The binder covers a surface of the thioredoxin-like protein YdfQ, from Bacillaceae, made up of parts of helices, a strand rich in charged side chains, and loops that present a phenylalanine and an arginine. It is a minibinder of 63 residues that meets this surface mainly with its strands. All structures and binding effects described here are computed predictions, and however reasonable they look, none has been measured.

Target sequence: MREFKQLTSIAMVKNFVQSHSLTFLFISRPDCSVCHGLFPQVQALMSHYPEIKPGHINADQVPETAGEFSVFTVPVLLLFVEGKEYLREARIVHLQLLDEKVGRIYKNVAG

Starting binder: QPPFFFNAKGLHFIMLKEFEKDDKYYYLFRARDKKGKIRYFLAIEYRDGDFEKVKKYELPINN

This is the structural model for those sequences.
Amino acid sequence: MREFKQLTSIAMVKNFVQSHSLTFLFISRPDCSVCHGLFPQVQALMSHYPEIKPGHINADQVPETAGEFSVFTVPVLLLFVEGKEYLREARIVHLQLLDEKVGRIYKNVAG
Amino acid sequence: QPPFFFNAKGLHFIMLKEFEKDDKYYYLFRARDKKGKIRYFLAIEYRDGDFEKVKKYELPINN
Repeated sequence: MREFKQLTSIAMVKNFVQSHSLTFLFISRPDCSVCHGLFPQVQALMSHYPEIKPGHINADQVPETAGEFSVFTVPVLLLFVEGKEYLREARIVHLQLLDEKVGRIYKNVAG
Repeated sequence: QPPFFFNAKGLHFIMLKEFEKDDKYYYLFRARDKKGKIRYFLAIEYRDGDFEKVKKYELPINN
């Protein structure tokens, strides 16, 4: 299981995304049962991609996430390449399809 | 349900409505500036090929 960095302010989130070539954000809220079930599966998936730096955002704790990343529901999963958003998945996440999409981007950047 | 709101670019946004239609997700916002002027915005989440995308539009206000 990959440990996700807990990002607790918008400044911390923006620095995280800009400081690494590949970053992945898992955005959730504490009262989101779908998010609780999905997170460990995404942690396991990220173990396949050691060059991706993964972070977690509690959207209730970091309300600026809505304006900064256009996150108006949860869960939302974002992948950034050189600080630019390349992948976005929201609400219902199909893990096999997510793995295929992340894998294609990862191969082109890390490989 | 608590109202969803956020601040961005000097505006205070409150979500008025969200709904799905034709595999797109719509979010209607009312935004208030520091002087109290009201503006309306629509955000649309949609698929473009394999990828989820979002577009944002300011809605016109009739006089």

At the start, the binder's Phe4, Phe6, Tyr27, Phe29 and Ala43 gather around target Phe72. Nearby, its Glu45 and Glu52 pair with target Arg91, and its Arg47 with target Glu89. Every change below is made in the binder, on the best design so far.

## Mutant 1: positions 4 and 45

Q: What follows from changing Phe4 to Ile in the N-terminal loop and Glu45 to Gln in strand 4?

A: Predicted affinity decreases sharply, and the binder can no longer be placed reliably. Phe4 lies against target Arg29, Ala66 and Phe72, while Glu45 forms a salt bridge with target Arg91. Ile lacks the flat ring and Gln lacks the charge, so either could be responsible.

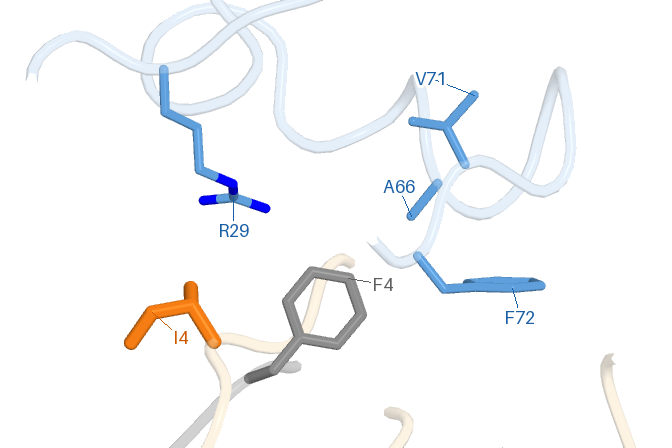
Phe4 to Ile is overlaid on the earlier pose, with the old side chain gray, the new one orange, and target Arg29, Ala66, Val71 and Phe72 blue. Dashes in these pictures mark polar contacts in a single prediction; the description keeps to bonds found in a majority of the models.

## Mutant 2: position 18

Q: How does Glu18 to Tyr, in strand 2, compare with the starting design?

A: It is predicted to be neutral and is not kept. Glu18 only grazes target Phe72, and Tyr only grazes target Arg91, so the position seems peripheral. Binder Phe4 also loses touch with target Arg29, at no evident cost.

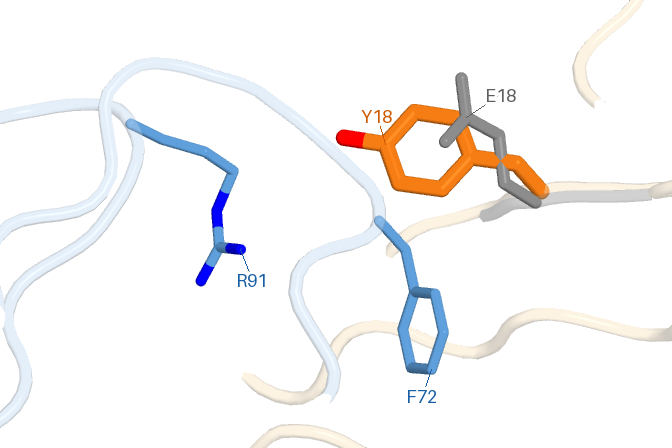
Glu18 to Tyr is shown with target Phe72 and Arg91.

## Mutant 3: position 47

Q: What is the effect of Arg47 to Lys, in strand 4?

A: The mutant scores level with the starting design, so Arg stays. Lys gives up the salt bridge to target Glu89 and still holds a positive charge near target Lys101. That bridge therefore appears to add little.

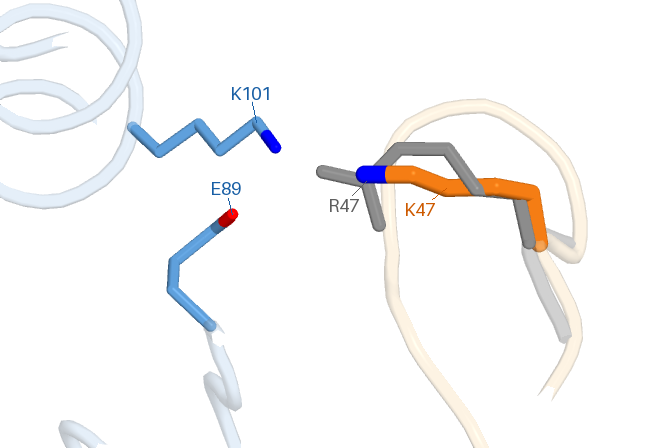
Arg47 to Lys appears beside target Glu89 and Lys101.

## Mutant 4: position 8

Q: How does the design respond to Ala8 to His, in strand 1?

A: It is predicted to bind better, and His8 is carried forward. Ala hardly reaches target Gly67, whereas His hydrogen-bonds to that residue's backbone and rests against both Gly67 and Glu68. Glycine leaves the target's helix backbone accessible, which probably suits a polar ring. The contact between binder Phe4 and target Arg29 is lost along the way.

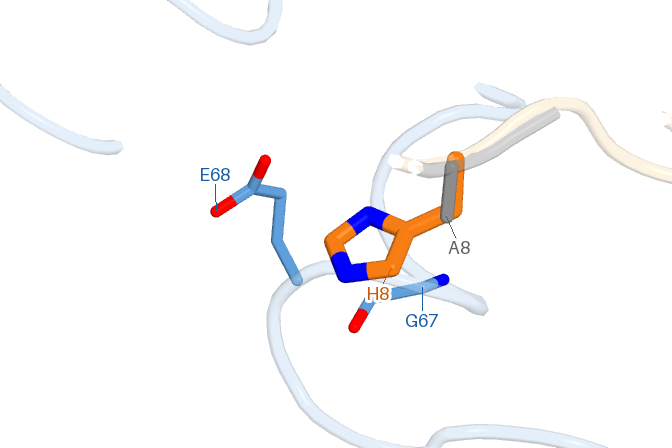
Ala8 to His is drawn with target Gly67 and Glu68.

## Mutant 5: positions 29 and 45

Q: What happens when Phe29 to Leu, in strand 3, is paired with Glu45 to Asp?

A: The pair is predicted to be strongly deleterious, leaving no dependable model of the complex. Phe29 contacts target Phe72, and Glu45 pairs with target Arg91. Leu remains hydrophobic and Asp remains acidic, but both are smaller and may fall short of their partners. Their effects cannot be separated here.

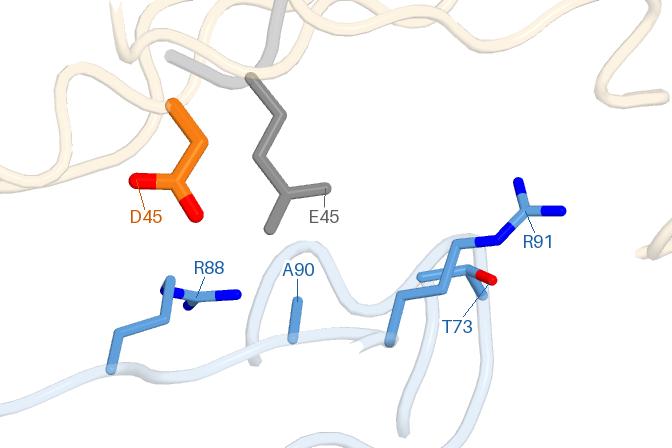
Glu45 to Asp is shown among target Thr73, Arg88, Ala90 and Arg91.

## Mutant 6: positions 25 and 50

Q: How do Tyr25 to Ile, in strand 3, and Asp50 to Asn, in the loop before strand 5, fare together?

A: They score below the best design so far. Ile still touches target Arg91, as Tyr does. Asp50 has a backbone hydrogen bond with target Lys101 and by now a salt bridge with target Arg104, and Asn keeps neither. Elsewhere, binder Tyr27 and Glu45 lose their polar links to target Arg91, which pairs with binder Glu18 instead, and binder Arg47 parts from target Glu89. This wider rearrangement may explain the decline.

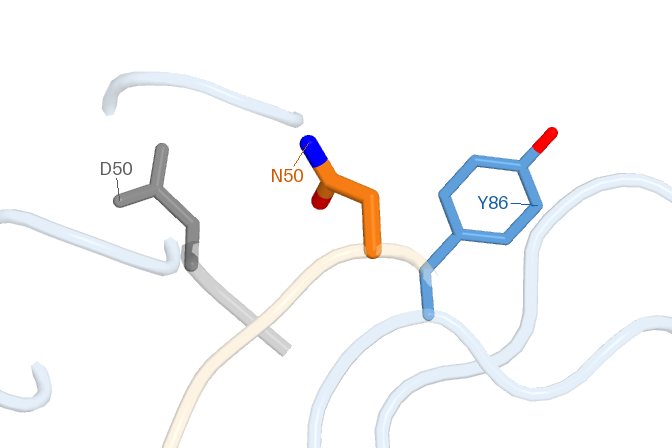
Asp50 to Asn is shown near target Tyr86, with the old binder overlaid on the new pose.

## Mutant 7: positions 4 and 47

Q: What is expected of Phe4 to Leu combined with Arg47 to Tyr?

A: The mutant is predicted to bind far worse, and its placement becomes uncertain. Before the changes, Phe4 touches target Ala66 and Phe72, and Arg47 pairs with target Glu89. Since Lys47 loses that pairing harmlessly, a poor fit of the bulky Tyr ring is plausible, though this mutant alone cannot show which change matters.

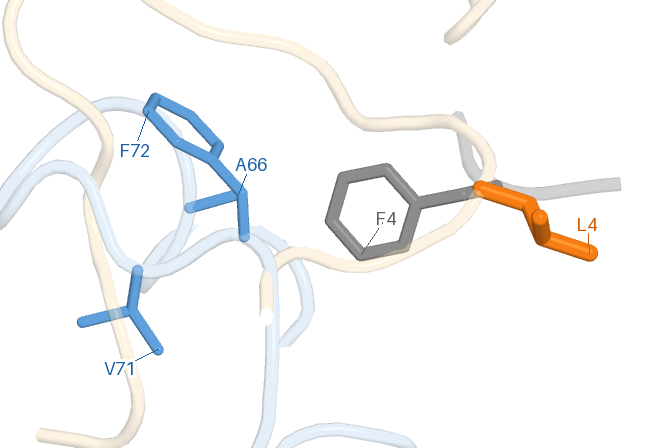
Phe4 to Leu is superimposed on the earlier pose beside target Ala66, Val71 and Phe72.

## Mutant 8: position 50

Q: What does Asp50 to Trp do in the loop before strand 5?

A: Predicted affinity is essentially unchanged, and Asp stays. Trp retains the backbone hydrogen bond with target Lys101 and lies against target Glu100, Lys101 and Arg104. The salt bridge to Arg104 disappears, as does the one from binder Glu52 to target Arg91. The added packing may roughly offset these losses.

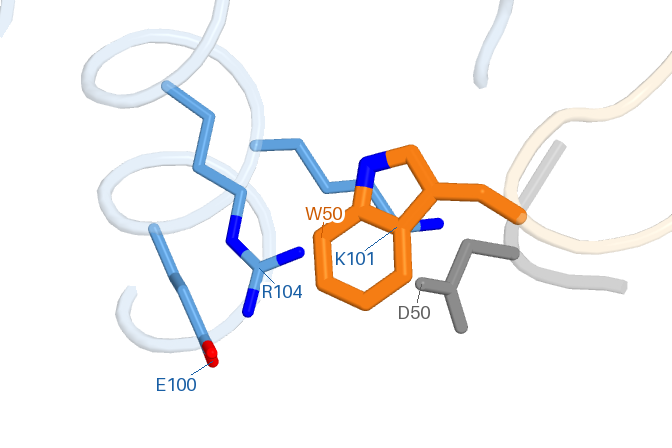
Asp50 to Trp is seen with target Glu100, Lys101 and Arg104.

## Mutant 9: position 25

Q: Where does Tyr25 to Trp, in strand 3, leave the design?

A: It scores about the same, and Tyr is retained. Either ring rests against target Arg91. Aromatic faces generally suit arginine, but the larger ring finds no additional partner.

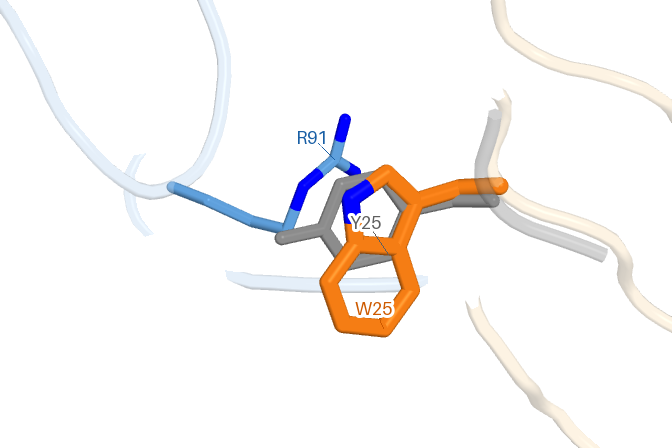
Tyr25 to Trp is drawn next to target Arg91.

## Mutant 10: position 47

Q: What is the outcome of Arg47 to Pro, in strand 4?

A: This change is predicted to be highly deleterious, and no convincing bound arrangement emerges. Losing the salt bridge to target Glu89 is an unlikely explanation, given the result with Lys. Proline lacks a backbone amide hydrogen and restricts the chain's geometry, so it probably distorts the strand that also carries binder Ala43 and Glu45.

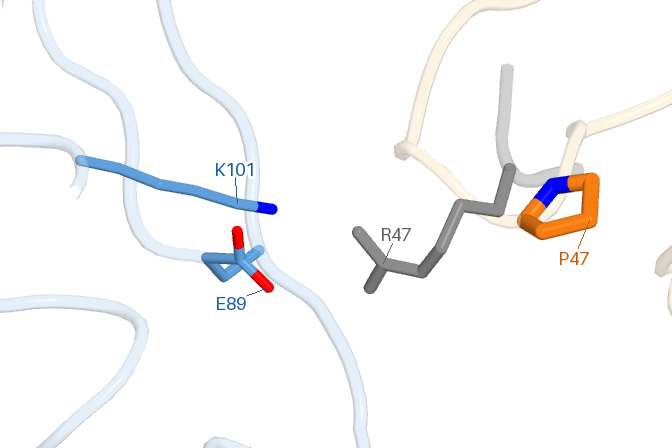
Arg47 to Pro is shown with target Glu89 and Lys101.

## Mutant 11: position 6

Q: How does Phe6 to Leu, in strand 1, affect the design?

A: Predicted affinity falls steeply, and the binder has no well-defined position on the target. The Phe6 ring spans target Ala66, Gly67 and Phe72. Hydrophobicity alone seems insufficient: a broad, flat ring can probably cover the helix and meet the target's phenylalanine in a way that branched Leu cannot.

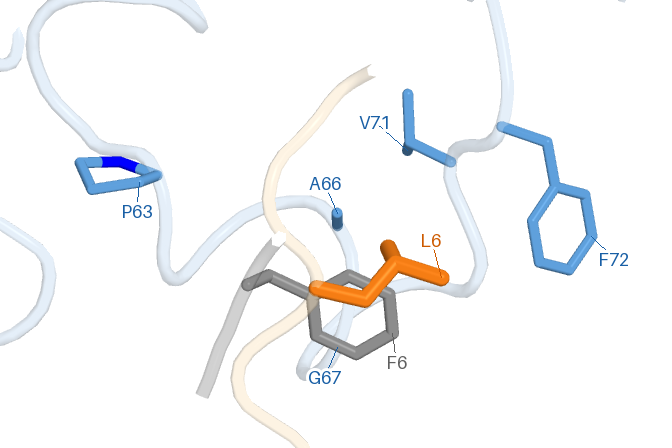
Phe6 to Leu appears among target Pro63, Ala66, Gly67, Val71 and Phe72.

## Mutant 12: positions 15 and 27

Q: What comes of Met15 to Phe, in strand 2, together with Tyr27 to His, in strand 3?

A: The combination is predicted to be neutral and is set aside. Met15 just brushes target Phe72, and Phe15 has no stable partner. His27 stays against Phe72 but lacks Tyr's hydrogen bond to target Arg91.

The binder's N-terminal contacts also shift. Its Phe4 leaves target Ala66 and Phe72, and its Phe6 leaves Phe72, while its Pro2 meets Phe72 and its Pro3 meets target Pro63 and Ala66. The prolines may compensate for what is lost.

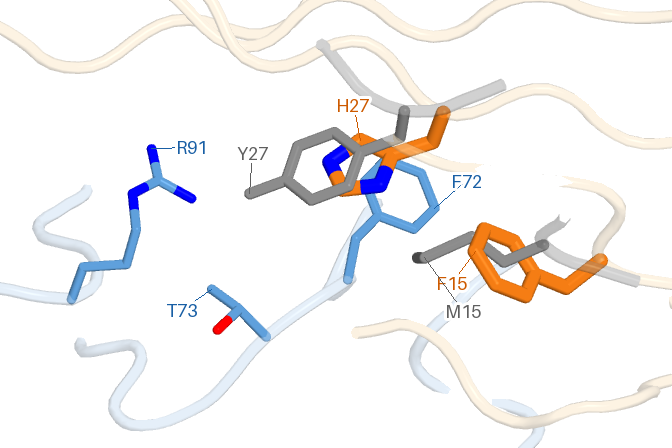
Tyr27 to His and Met15 to Phe are shown with target Phe72, Thr73 and Arg91.

## Mutant 13: position 52

Q: What follows from Glu52 to Leu, in strand 5?

A: Predicted affinity increases, and Leu52 joins His8 in the best design so far. Glu lies against target Arg88 and forms a salt bridge with target Arg91. Leu gives up the bridge and lies along both Arg88 and Glu89 of the target. Charged residues have nonpolar stems, and an uncharged side chain may cover them more easily than a carboxylate that must shed water.

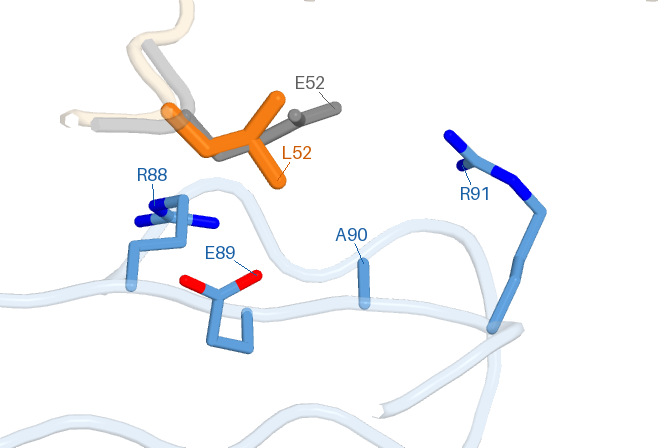
Glu52 to Leu is drawn alongside target Arg88, Glu89, Ala90 and Arg91.

## Mutant 14: positions 27 and 52

Q: How does a mutant with Tyr27 to Trp and Leu52 to Gln compare?

A: It is predicted to bind about equally well, and neither change is kept. Trp27 holds on to target Phe72 and adds target Thr73, but loses the hydrogen bond to target Arg91. Gln52 still touches target Arg88, though no longer Glu89. The changes may cancel, or being uncharged may be what counts most at position 52.

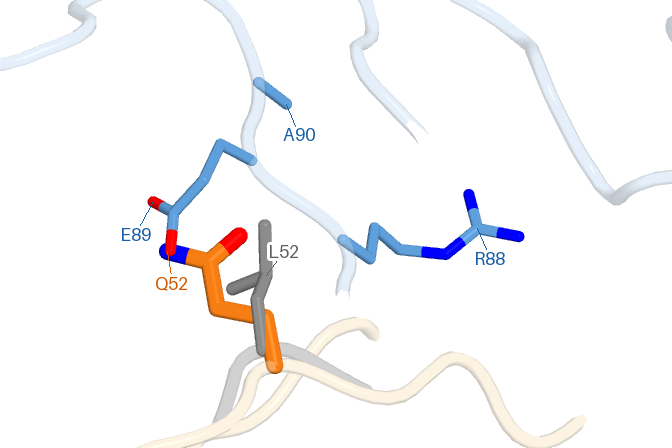
Leu52 to Gln is shown beside target Arg88, Glu89 and Ala90.

## Mutant 15: position 4

Q: What does Phe4 to Leu do on its own?

A: Predicted affinity holds steady, and the mutant is not adopted. Leu loses target Ala66 but keeps target Phe72, so this loop position apparently needs no ring. That points toward Tyr47 as the problem in mutant 7, although the two backgrounds differ at position 52.

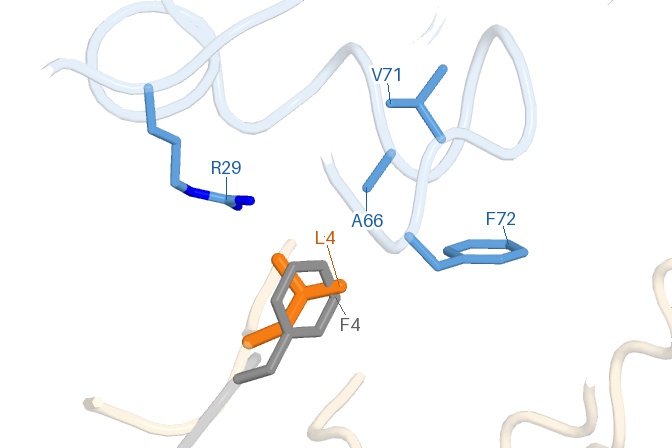
Phe4 to Leu is seen with target Arg29, Ala66, Val71 and Phe72.

## Mutant 16: positions 4 and 5

Q: What happens when Phe4 to Leu comes with Phe5 to Glu, in strand 1?

A: The pair is predicted to be beneficial, and both changes are carried forward. Leu4 again keeps target Phe72 and loses target Ala66. Because it is neutral alone, the gain seems to come from Glu5, by itself or in combination with Leu4. Neither Phe5 nor Glu5 makes lasting contact with the target, so the contacts do not explain the result.

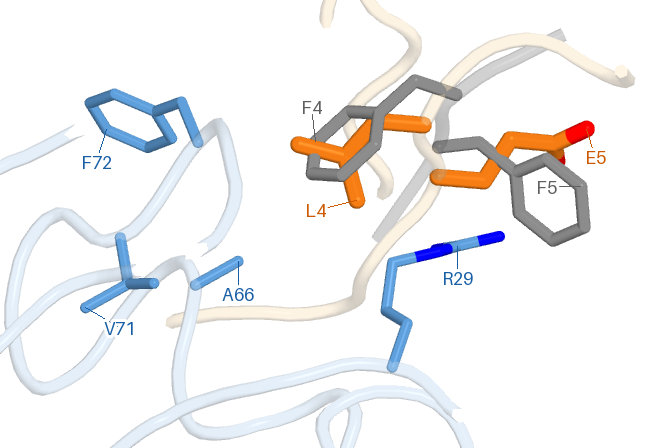
Phe4 to Leu and Phe5 to Glu appear with target Arg29, Ala66, Val71 and Phe72.

## Mutant 17: position 54

Q: How does the design respond to Val54 to Ser, in strand 5?

A: It scores far below the best design so far, with no trustworthy bound structure. Val54 sits against target Ser70 and Arg88. Serine is smaller, polar and less inclined to form a strand, so it may weaken both that packing and the binder's own sheet.

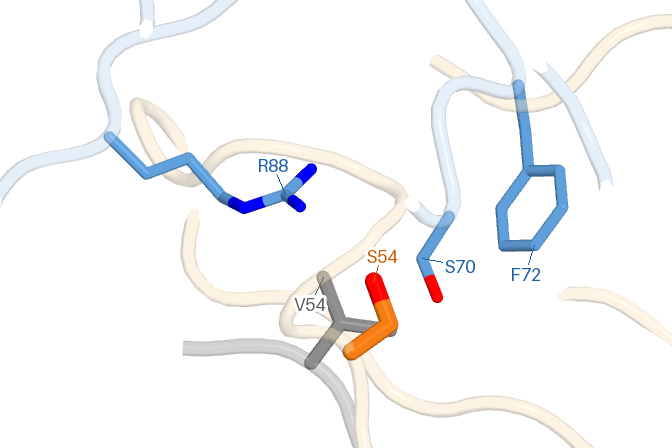
Val54 to Ser is overlaid on the earlier pose near target Ser70, Phe72 and Arg88.

## Mutant 18: position 45

Q: What is the effect of Glu45 to Trp, in strand 4?

A: The mutant is predicted to bind much worse. Trp reaches target Phe72, Thr73, Val76 and Ala90, but the salt bridge with target Arg91 is gone, and binder Leu52 loses target Glu89. The extra packing apparently cannot replace the charge pair. The paired mutants carrying Gln45 or Asp45 are consistent with a need for both glutamate's charge and its length.

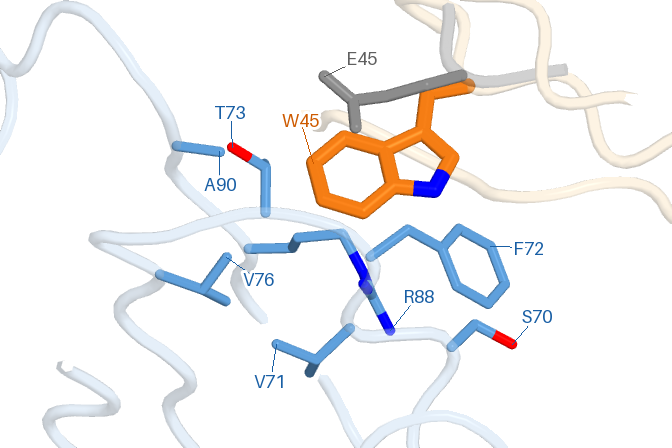
Glu45 to Trp is shown amid target residues including Phe72, Thr73, Val76 and Ala90.

## What the target wants

The best design overall is mutant 16, which carries Phe4 to Leu, Phe5 to Glu, Ala8 to His and Glu52 to Leu. It is predicted to bind far better than the start, and its interface is modelled with confidence.

Final binder: QPPLEFNHKGLHFIMLKEFEKDDKYYYLFRARDKKGKIRYFLAIEYRDGDFLKVKKYELPINN

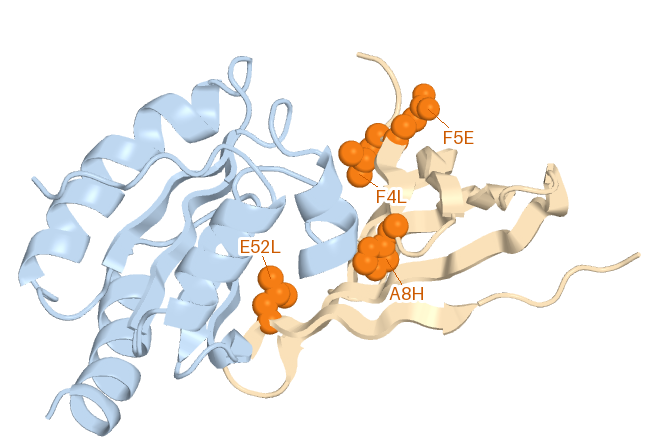
The final complex has the target in pale blue and the binder in pale orange, with side chains that differ from the start as orange spheres.

The predictions favor a hydrophobic enclosure for target Phe72, formed here by binder Leu4, Phe6, Met15, Tyr27, Phe29 and Ala43. Within it they favor an aromatic ring at position 6, while position 4 accepts Phe or Leu. Beside it they favor His8, which reaches the backbone of target Gly67, and Glu45, which pairs with target Arg91. Against target Arg88, they prefer an uncharged residue such as Leu at position 52 and the compact, nonpolar Val at 54. They also favor Glu5 alongside Leu4, for reasons the interface leaves open.

There is predicted latitude at binder positions 18, 25 and 50, for Lys at 47, and, judging from paired changes, at 15 and 27. The predictions argue against trading the Phe6 ring for Leu, replacing Glu45, making position 54 small and polar, and placing Pro, or probably Tyr, at position 47.